# Shaping a nanobody against an XRE family regulator

The target, a DNA-binding XRE family transcriptional regulator from Eubacteriales, presents a site with mixed chemistry. Its helices carry aromatic and aliphatic side chains alongside acidic ones, while its loops offer polar groups, positive charges and backbone. A binder has to cover the oily surfaces without leaving polar groups cut off from both water and a partner.

Target sequence: MNSNQWESVMSHKLKQDVSIGGNLKRLRLKAGYTQEEVAAKLQTMGLAVSREMLSQMEQGKYSIRISVLAALRTLYKTNFEDFFAGL

Starting nanobody (VHH) sequence: QVQLQESGGGLVAAGGSLRLSCAASGNISIILLTGWYRQAPGKERELVASILFFGLANYADSVKGRFTISRDNAKNTVYLAMASLKPEDTAVYYCAAALELVFVRVPTDPSDYDYWGQGTQVTVSS

Predicted complex (target, then binder):
Amino acid sequence: MNSNQWESVMSHKLKQDVSIGGNLKRLRLKAGYTQEEVAAKLQTMGLAVSREMLSQMEQGKYSIRISVLAALRTLYKTNFEDFFAGL
Amino acid sequence: QVQLQESGGGLVAAGGSLRLSCAASGNISIILLTGWYRQAPGKERELVASILFFGLANYADSVKGRFTISRDNAKNTVYLAMASLKPEDTAVYYCAAALELVFVRVPTDPSDYDYWGQGTQVTVSS
């Protein structure tokens, strides 16, 4: 991998580092929930989010609707700013 | 589906102030992020400031400390208060909106925004 190719790879990883996925996982674990429990609770709120979708969101591979983020804020008893911590 | 209308531009002396407004109408419940961009002649559009739906703001380094972005939820309007204006701030200023999806990354590229206003001219004289 030449220098230019390496810089392109590093730039892509830096963009992924601004993802909220890591904060989603951290806040879920802090709240004491499994992905399955969160998915079930979101579904009782009328939000069509599976465990697999939540896993992809936490990995930074799936965009998150504002409605889902708002529900997670309530469920995890946190603030919107916490989802964007360190970004 | 969303319309954005800028206002508040004009001619102002260096050191002066202006406040731009971006009024949103239509299906505004899907707006995640509102941004102000500017484009000087012969240059590409550049991000000036952006604000998330809950109020967290971001600024270009060139305007930090001089510009303030804010929201008025009751009026569905985003403002850009510009102080200590410099001739290099001369540009057409555009309001832009990104949809309700919270992206894996914060959108900063103009192509990430789905709706744009027509622009308002700001001219700062020496």

All structures and binding outcomes here are computed rather than measured. Residues are numbered sequentially along each chain, not by an antibody convention. Each variant is built on and compared with the baseline, the best design so far.

In the starting model, the binder's Leu32 in CDR1 rests on target Ile66. In CDR2, Leu52, Phe53 and Phe54 together cover target Ile66, Phe80, Glu81 and Phe84. In CDR3, Glu100 forms a salt bridge with target Arg65, while Val102 and Arg105 meet target Ile20 and Lys15, respectively.

## CDR2 and the helical surface

In simulations of the complex, the variant combining Phe53Ser and Val102Leu is predicted to bind less favorably than the baseline. The original side chains contact target Ile66 and Phe80, and Ile20, respectively, but the variant cannot be placed reliably. Serine removes an aromatic ring and leucine adds bulk, so either could be responsible.

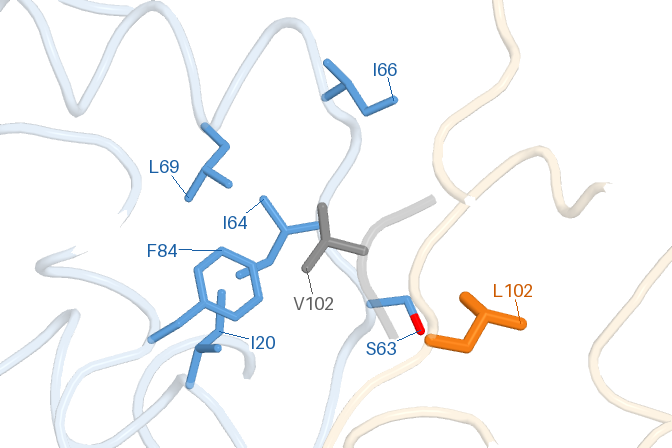
Val102Leu overlaid on the earlier pose near target Ile20, Ile64 and Phe84, with the old side chain gray, the new one orange and target residues blue. These views use one predicted model apiece and draw its polar contacts as dashes; some don't hold up in repeat predictions, and the text doesn't count them.

Where Phe54Leu is made, predicted affinity slips. The binder's phenylalanine lies against target Phe80, Glu81 and Phe84, whereas the leucine variant has no dependable binding geometry. Leucine is still hydrophobic, which suggests that a broad, flat ring matters beside these two target aromatics.

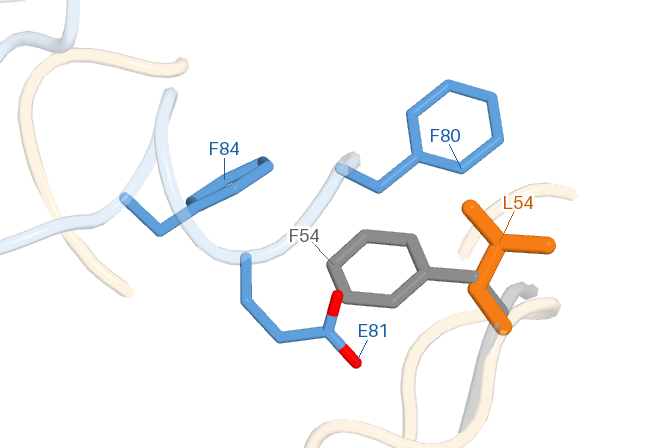
Phe54Leu overlaid on the earlier pose, with target Phe80, Glu81 and Phe84.

The next substitution is Phe53Leu, and the modelled hold on the target is looser. The position of the binder becomes uncertain. A smaller, branched side chain may be unable to span target Ile66 and Phe80 as the ring does.

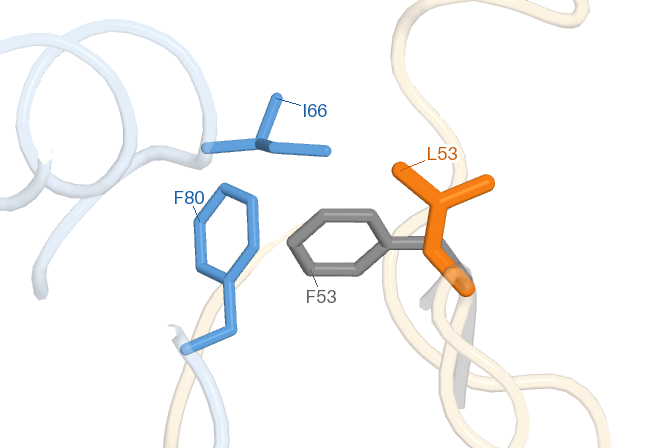
Phe53Leu beside target Ile66 and Phe80.

The Phe53His variant is computed to bind less favorably than the baseline, with no clear placement on the target. Histidine keeps a flat ring, but a smaller and more polar one, probably a poor partner for the hydrocarbon of target Ile66 and Phe80.

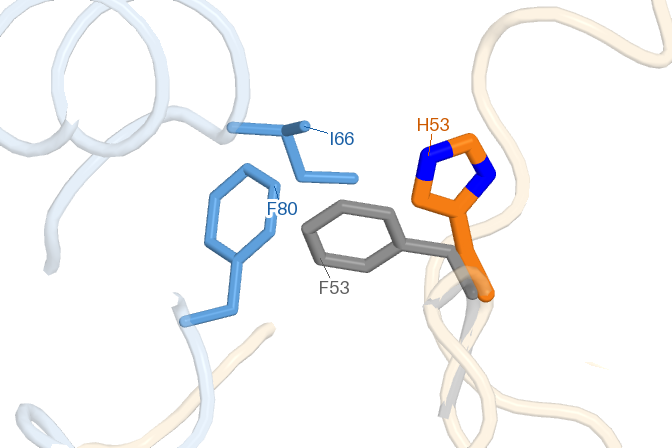
Phe53His overlaid on the earlier pose, with target Ile66 and Phe80.

With Phe53Tyr, expected affinity falls. Tyrosine preserves the whole ring and adds only a hydroxyl, yet the complex is no longer well defined. That hydroxyl may lack room or a hydrogen-bond partner near target Ile66 and Phe80.

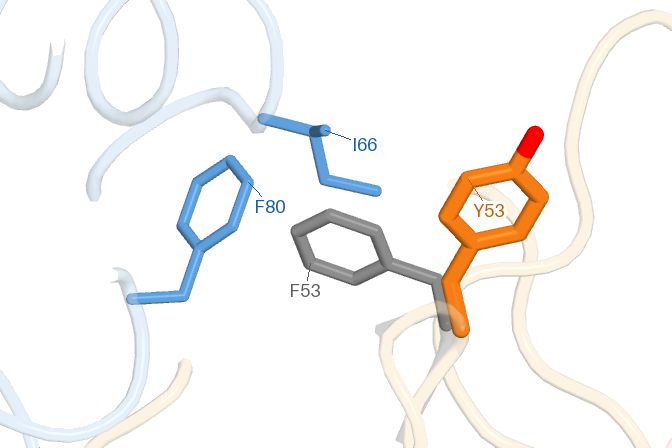
Phe53Tyr overlaid on the earlier pose, with target Ile66 and Phe80.

For Phe53Gly, the predicted effect is a weaker hold, again without a trustworthy arrangement of the two chains. Glycine leaves no side chain to cover target Ile66 and Phe80, and it may also make CDR2 more flexible.

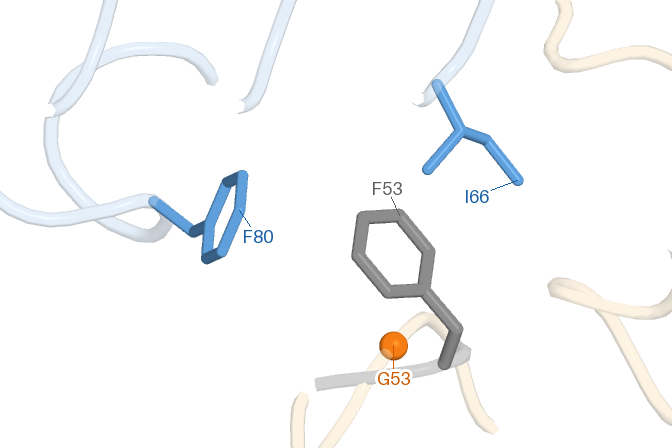
Phe53Gly overlaid on the earlier pose, with target Ile66 and Phe80.

Pairing Phe53Tyr with Leu56Tyr gives less favorable predicted binding than the baseline. The binder's Leu56 has no consistent target contact at this stage, and the variant's structure is too uncertain to show whether tyrosine finds one. Since Phe53Tyr is unfavorable alone, this says little about position 56. The starting design remains the baseline.

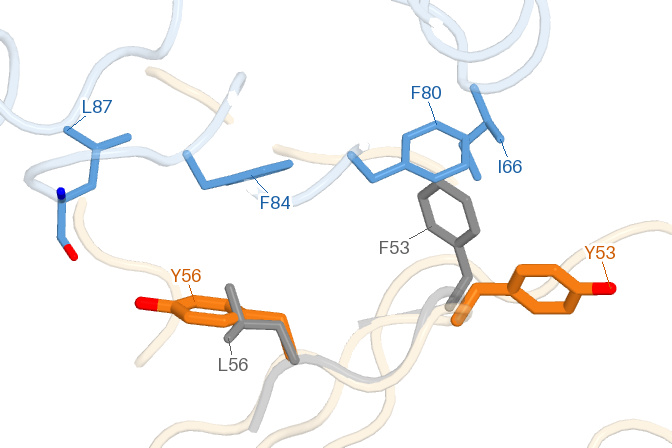
Phe53Tyr and Leu56Tyr overlaid on the earlier pose, with target Ile66, Phe80, Phe84 and Leu87.

## The CDR2 flank and CDR3

Where Asn58Phe and Phe103Gly are made together, predicted affinity climbs sharply, and both enter the baseline. Binder position 58 goes from having no regular partner to brushing target Leu87. At position 103, a phenylalanine that only grazes target Ser63 gives way to a glycine whose backbone hydrogen-bonds to that of target Gly60.

The binder also shifts: its Leu32 meets target Arg65, its Leu56 settles on target Phe84, and its Leu101 gains a backbone hydrogen bond with target Ile64. Removing the ring may let CDR3 lie better along the target's loop, but neither substitution is tested alone, so the credit belongs to the pair.

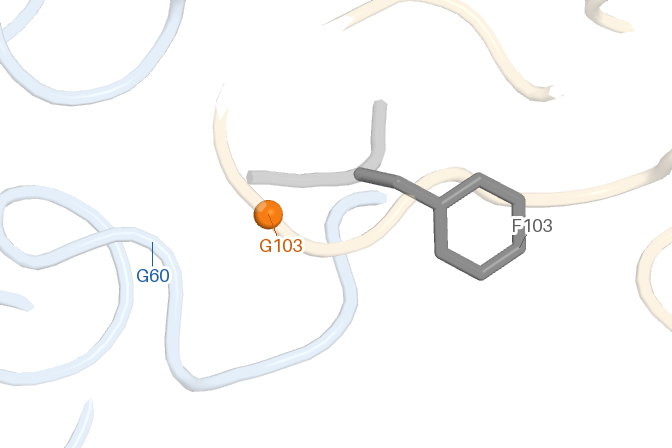
Phe103Gly near target Gly60, with the old binder overlaid on the new pose.

## Around target Ile66 and Phe80

Phe53Tyr is now made on this baseline, and the computed hold is much looser. Phenylalanine still sits against target Ile66 and Phe80, while the tyrosine variant has no reliable placement. The shifted interface seems no more able to accommodate the hydroxyl.

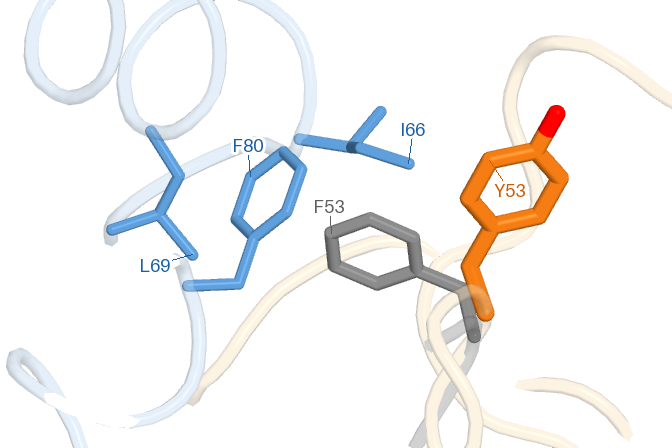
Phe53Tyr with target Ile66, Leu69 and Phe80.

In simulations, the Ile30Ser variant is predicted to bind about as favorably as the baseline, which keeps its isoleucine. Either residue at this CDR1 position only skims target Ile66. So marginal a contact plausibly explains why exchanging an oily side chain for a small polar one matters little.

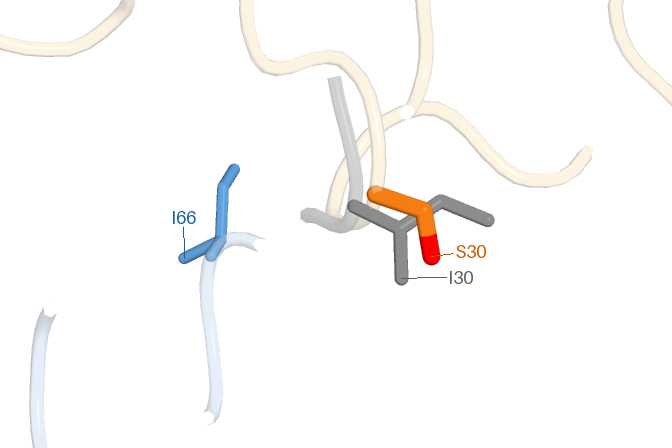
Ile30Ser beside target Ile66.

With Phe54Tyr, modelled affinity drops steeply. Tyrosine still lies against target Phe80, Glu81 and Phe84, but the binder's Leu56 and Val106 both lose contact with target Phe84. The hydroxyl may disturb the surrounding fit: a substitution can keep its own partners while costing other residues theirs.

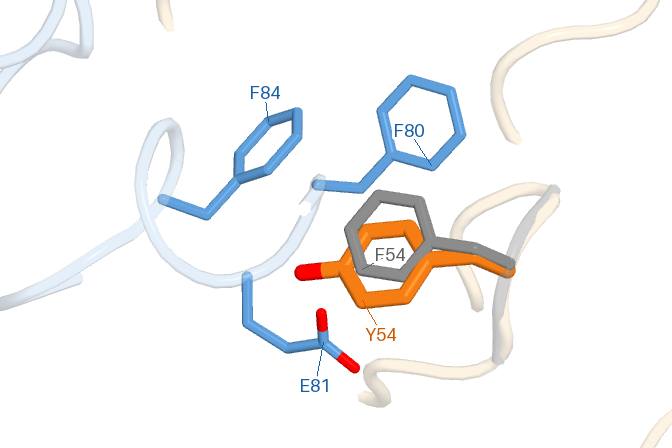
Phe54Tyr with target Phe80, Glu81 and Phe84.

## CDR3 along the target's loop

The substitution Gly103His tightens the predicted hold and is carried forward. Glycine's backbone hydrogen bond to target Gly60 is replaced by one to Tyr62, and histidine rests against target Lys61. The binder moves again, bringing its Val104 against target Met57 and Gly60 and into a backbone hydrogen bond with Tyr62.

Small size, then, is not all that position 103 can offer. Histidine may suit this polar loop better than the original phenylalanine while supplying contact surface that glycine lacks.

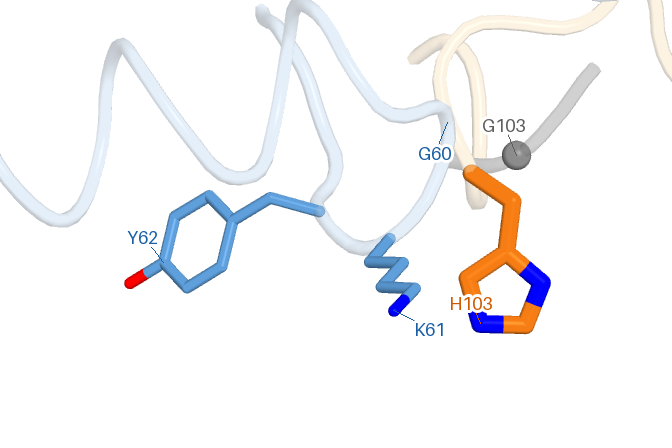
Gly103His with target Gly60, Lys61 and Tyr62.

The Leu101Pro variant is computed to bind far less favorably than the baseline. Leucine contacts target Ile20, Ile64 and Phe84 and hydrogen-bonds to the backbone of Ile64. Proline, which has no amide hydrogen, loses that bond and touches only target Ser63 and Ile64.

As the binder repositions, its Glu100 trades target Ser63 for Ile66 and its Val102 reaches target Ile20, while its Leu32 and Leu56 leave target Arg65 and Phe84. The new contacts apparently cannot make up for those lost.

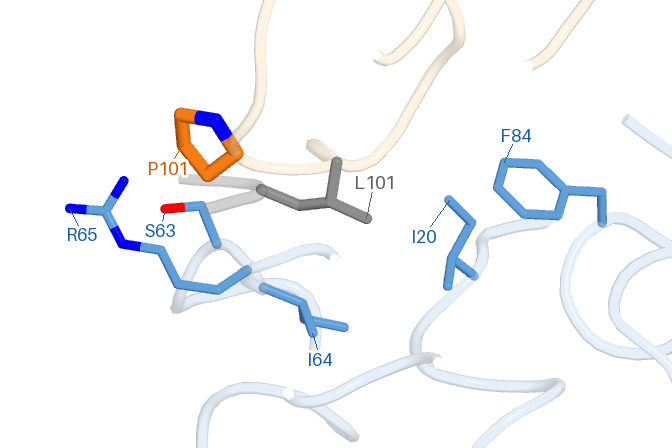
Leu101Pro with target Ile20, Ser63, Ile64, Arg65 and Phe84.

Where Leu101Met is made, expected affinity also falls sharply. Methionine keeps the backbone bond to target Ile64 and the contact with Phe84, but no longer nestles against Ile20 and Ile64. Among other rearrangements, the binder's His103 switches its hydrogen bond from target Tyr62 to Gly60, and its Leu32 and Leu56 lose the same contacts as with proline. Together, these variants suggest that leucine's branched shape matters even when the backbone bond survives.

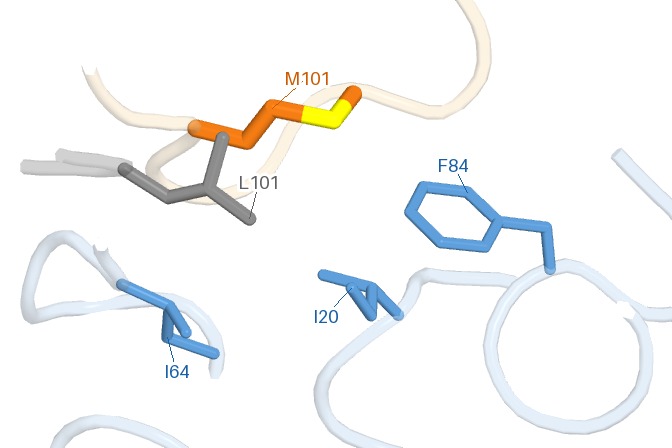
Leu101Met with target Ile20, Ile64 and Phe84.

## CDR2 against target Phe80 and Phe84

Phe53Leu is made on the current baseline, and the modelled hold is far weaker. Here phenylalanine reaches target Leu69 as well as Ile66 and Phe80, whereas the leucine variant cannot be positioned with confidence. As before, hydrophobicity without the ring appears insufficient.

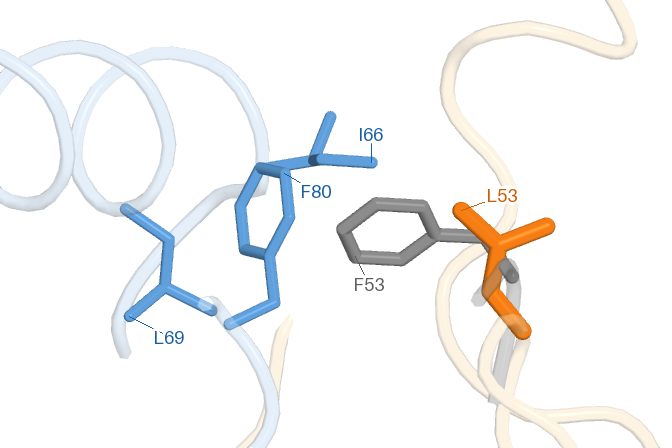
Phe53Leu with target Ile66, Leu69 and Phe80.

In simulations, the Leu56Pro variant is predicted to bind much less favorably than the baseline. Leucine rests on target Phe84, and the proline variant yields no well-defined complex. Proline both shortens the side chain's reach and constrains the backbone, so the cause could be lost packing, a distorted CDR2, or both.

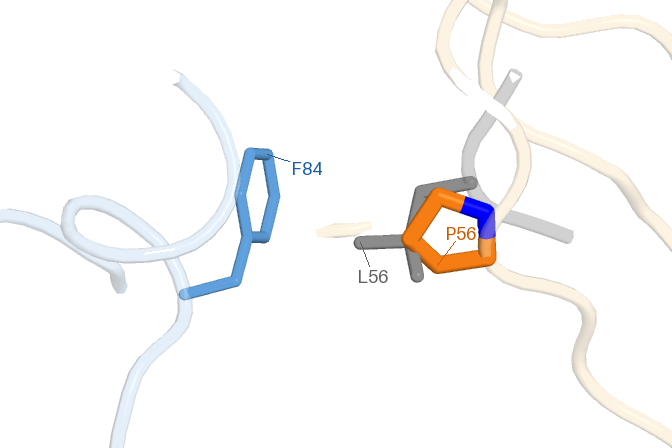
Leu56Pro beside target Phe84.

## CDR3 between target Ile20 and Tyr62

With Val104Gly, predicted affinity rises, and the substitution joins the baseline. Glycine keeps the backbone hydrogen bonds to target Ile20 and Tyr62 but gives up valine's packing against Ile20, Met57, Gly60 and Ile64. The binder's His103 exchanges its backbone bond to target Tyr62 for packing on that residue and a hydrogen bond to Ser63, and its Leu32 leaves target Arg65.

These contacts do not readily explain the gain. One possibility is that glycine relieves crowding or strain where the two backbones meet.

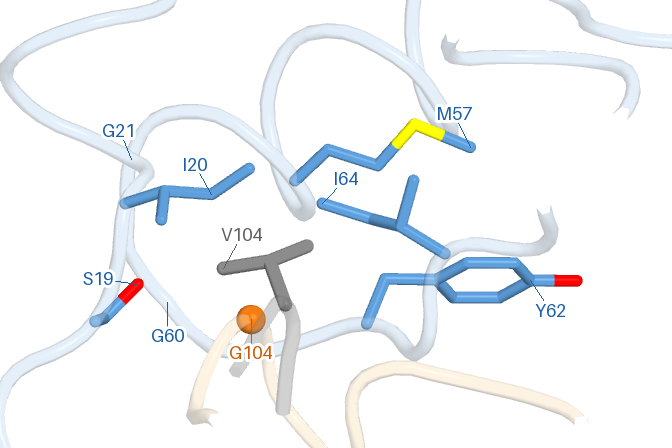
Val104Gly with target Ile20, Met57, Gly60, Tyr62 and Ile64.

## The surface near target Leu87

The substitution Leu56Tyr leaves the computed hold about the same, and leucine stays in the baseline. Its packing against target Phe84 is exchanged for glancing contacts with Glu81, Phe84 and Leu87, which may roughly compensate. Set beside the proline result, this suggests that position 56 tolerates a different side chain more readily than a constrained backbone.

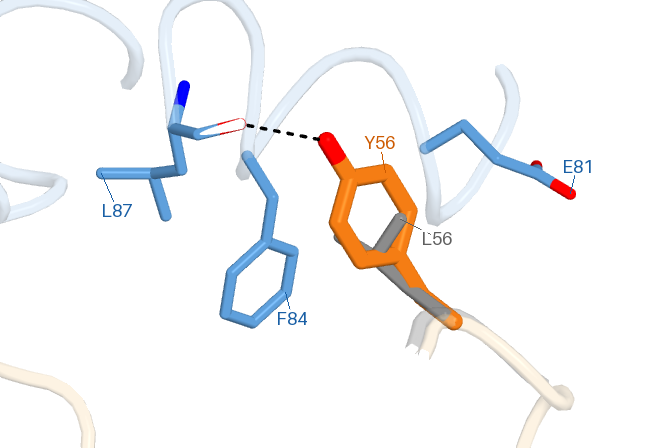
Leu56Tyr near target Glu81, Phe84 and Leu87, with the old binder overlaid on the new pose.

## The whole interface

The best design carries Asn58Phe, Phe103His (reached by way of glycine) and Val104Gly. It is predicted to bind far more favorably than the starting nanobody, and its interface is modelled with confidence.

Final sequence: QVQLQESGGGLVAAGGSLRLSCAASGNISIILLTGWYRQAPGKERELVASILFFGLAFYADSVKGRFTISRDNAKNTVYLAMASLKPEDTAVYYCAAALELVHGRVPTDPSDYDYWGQGTQVTVSS

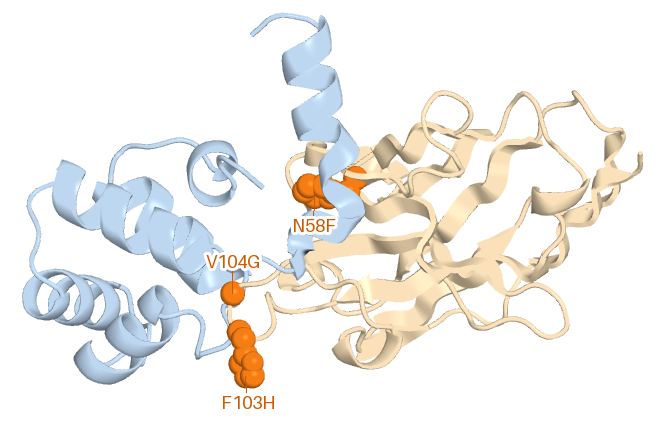
The final complex, with the target pale blue, the binder pale orange and the side chains that differ from the start as orange spheres.

On the helical surface, the predictions favor closely fitted hydrophobic side chains: binder Phe53 against target Ile66 and Phe80, binder Phe54 against target Phe80, Glu81 and Phe84, and binder Leu101 against target Ile20, Ile64 and Phe84. The binder's Leu52, Leu56 and Val106 also gather around target Phe84, and its Leu32 covers target Ile66.

Along the target's loops, they favor a CDR3 that hydrogen-bonds through backbone groups, with leucine at 101, histidine at 103 and glycine at 104. Binder Glu100 retains its salt bridge to target Arg65, though no variant tests its importance, and the separate contribution of binder Phe58 is unknown.

The models tolerate serine at binder position 30 and tyrosine at 56. They argue against smaller or more polar replacements at 53 and 54, even tyrosine, against proline at 56 or 101, and against exchanging the branched leucine at 101 for methionine.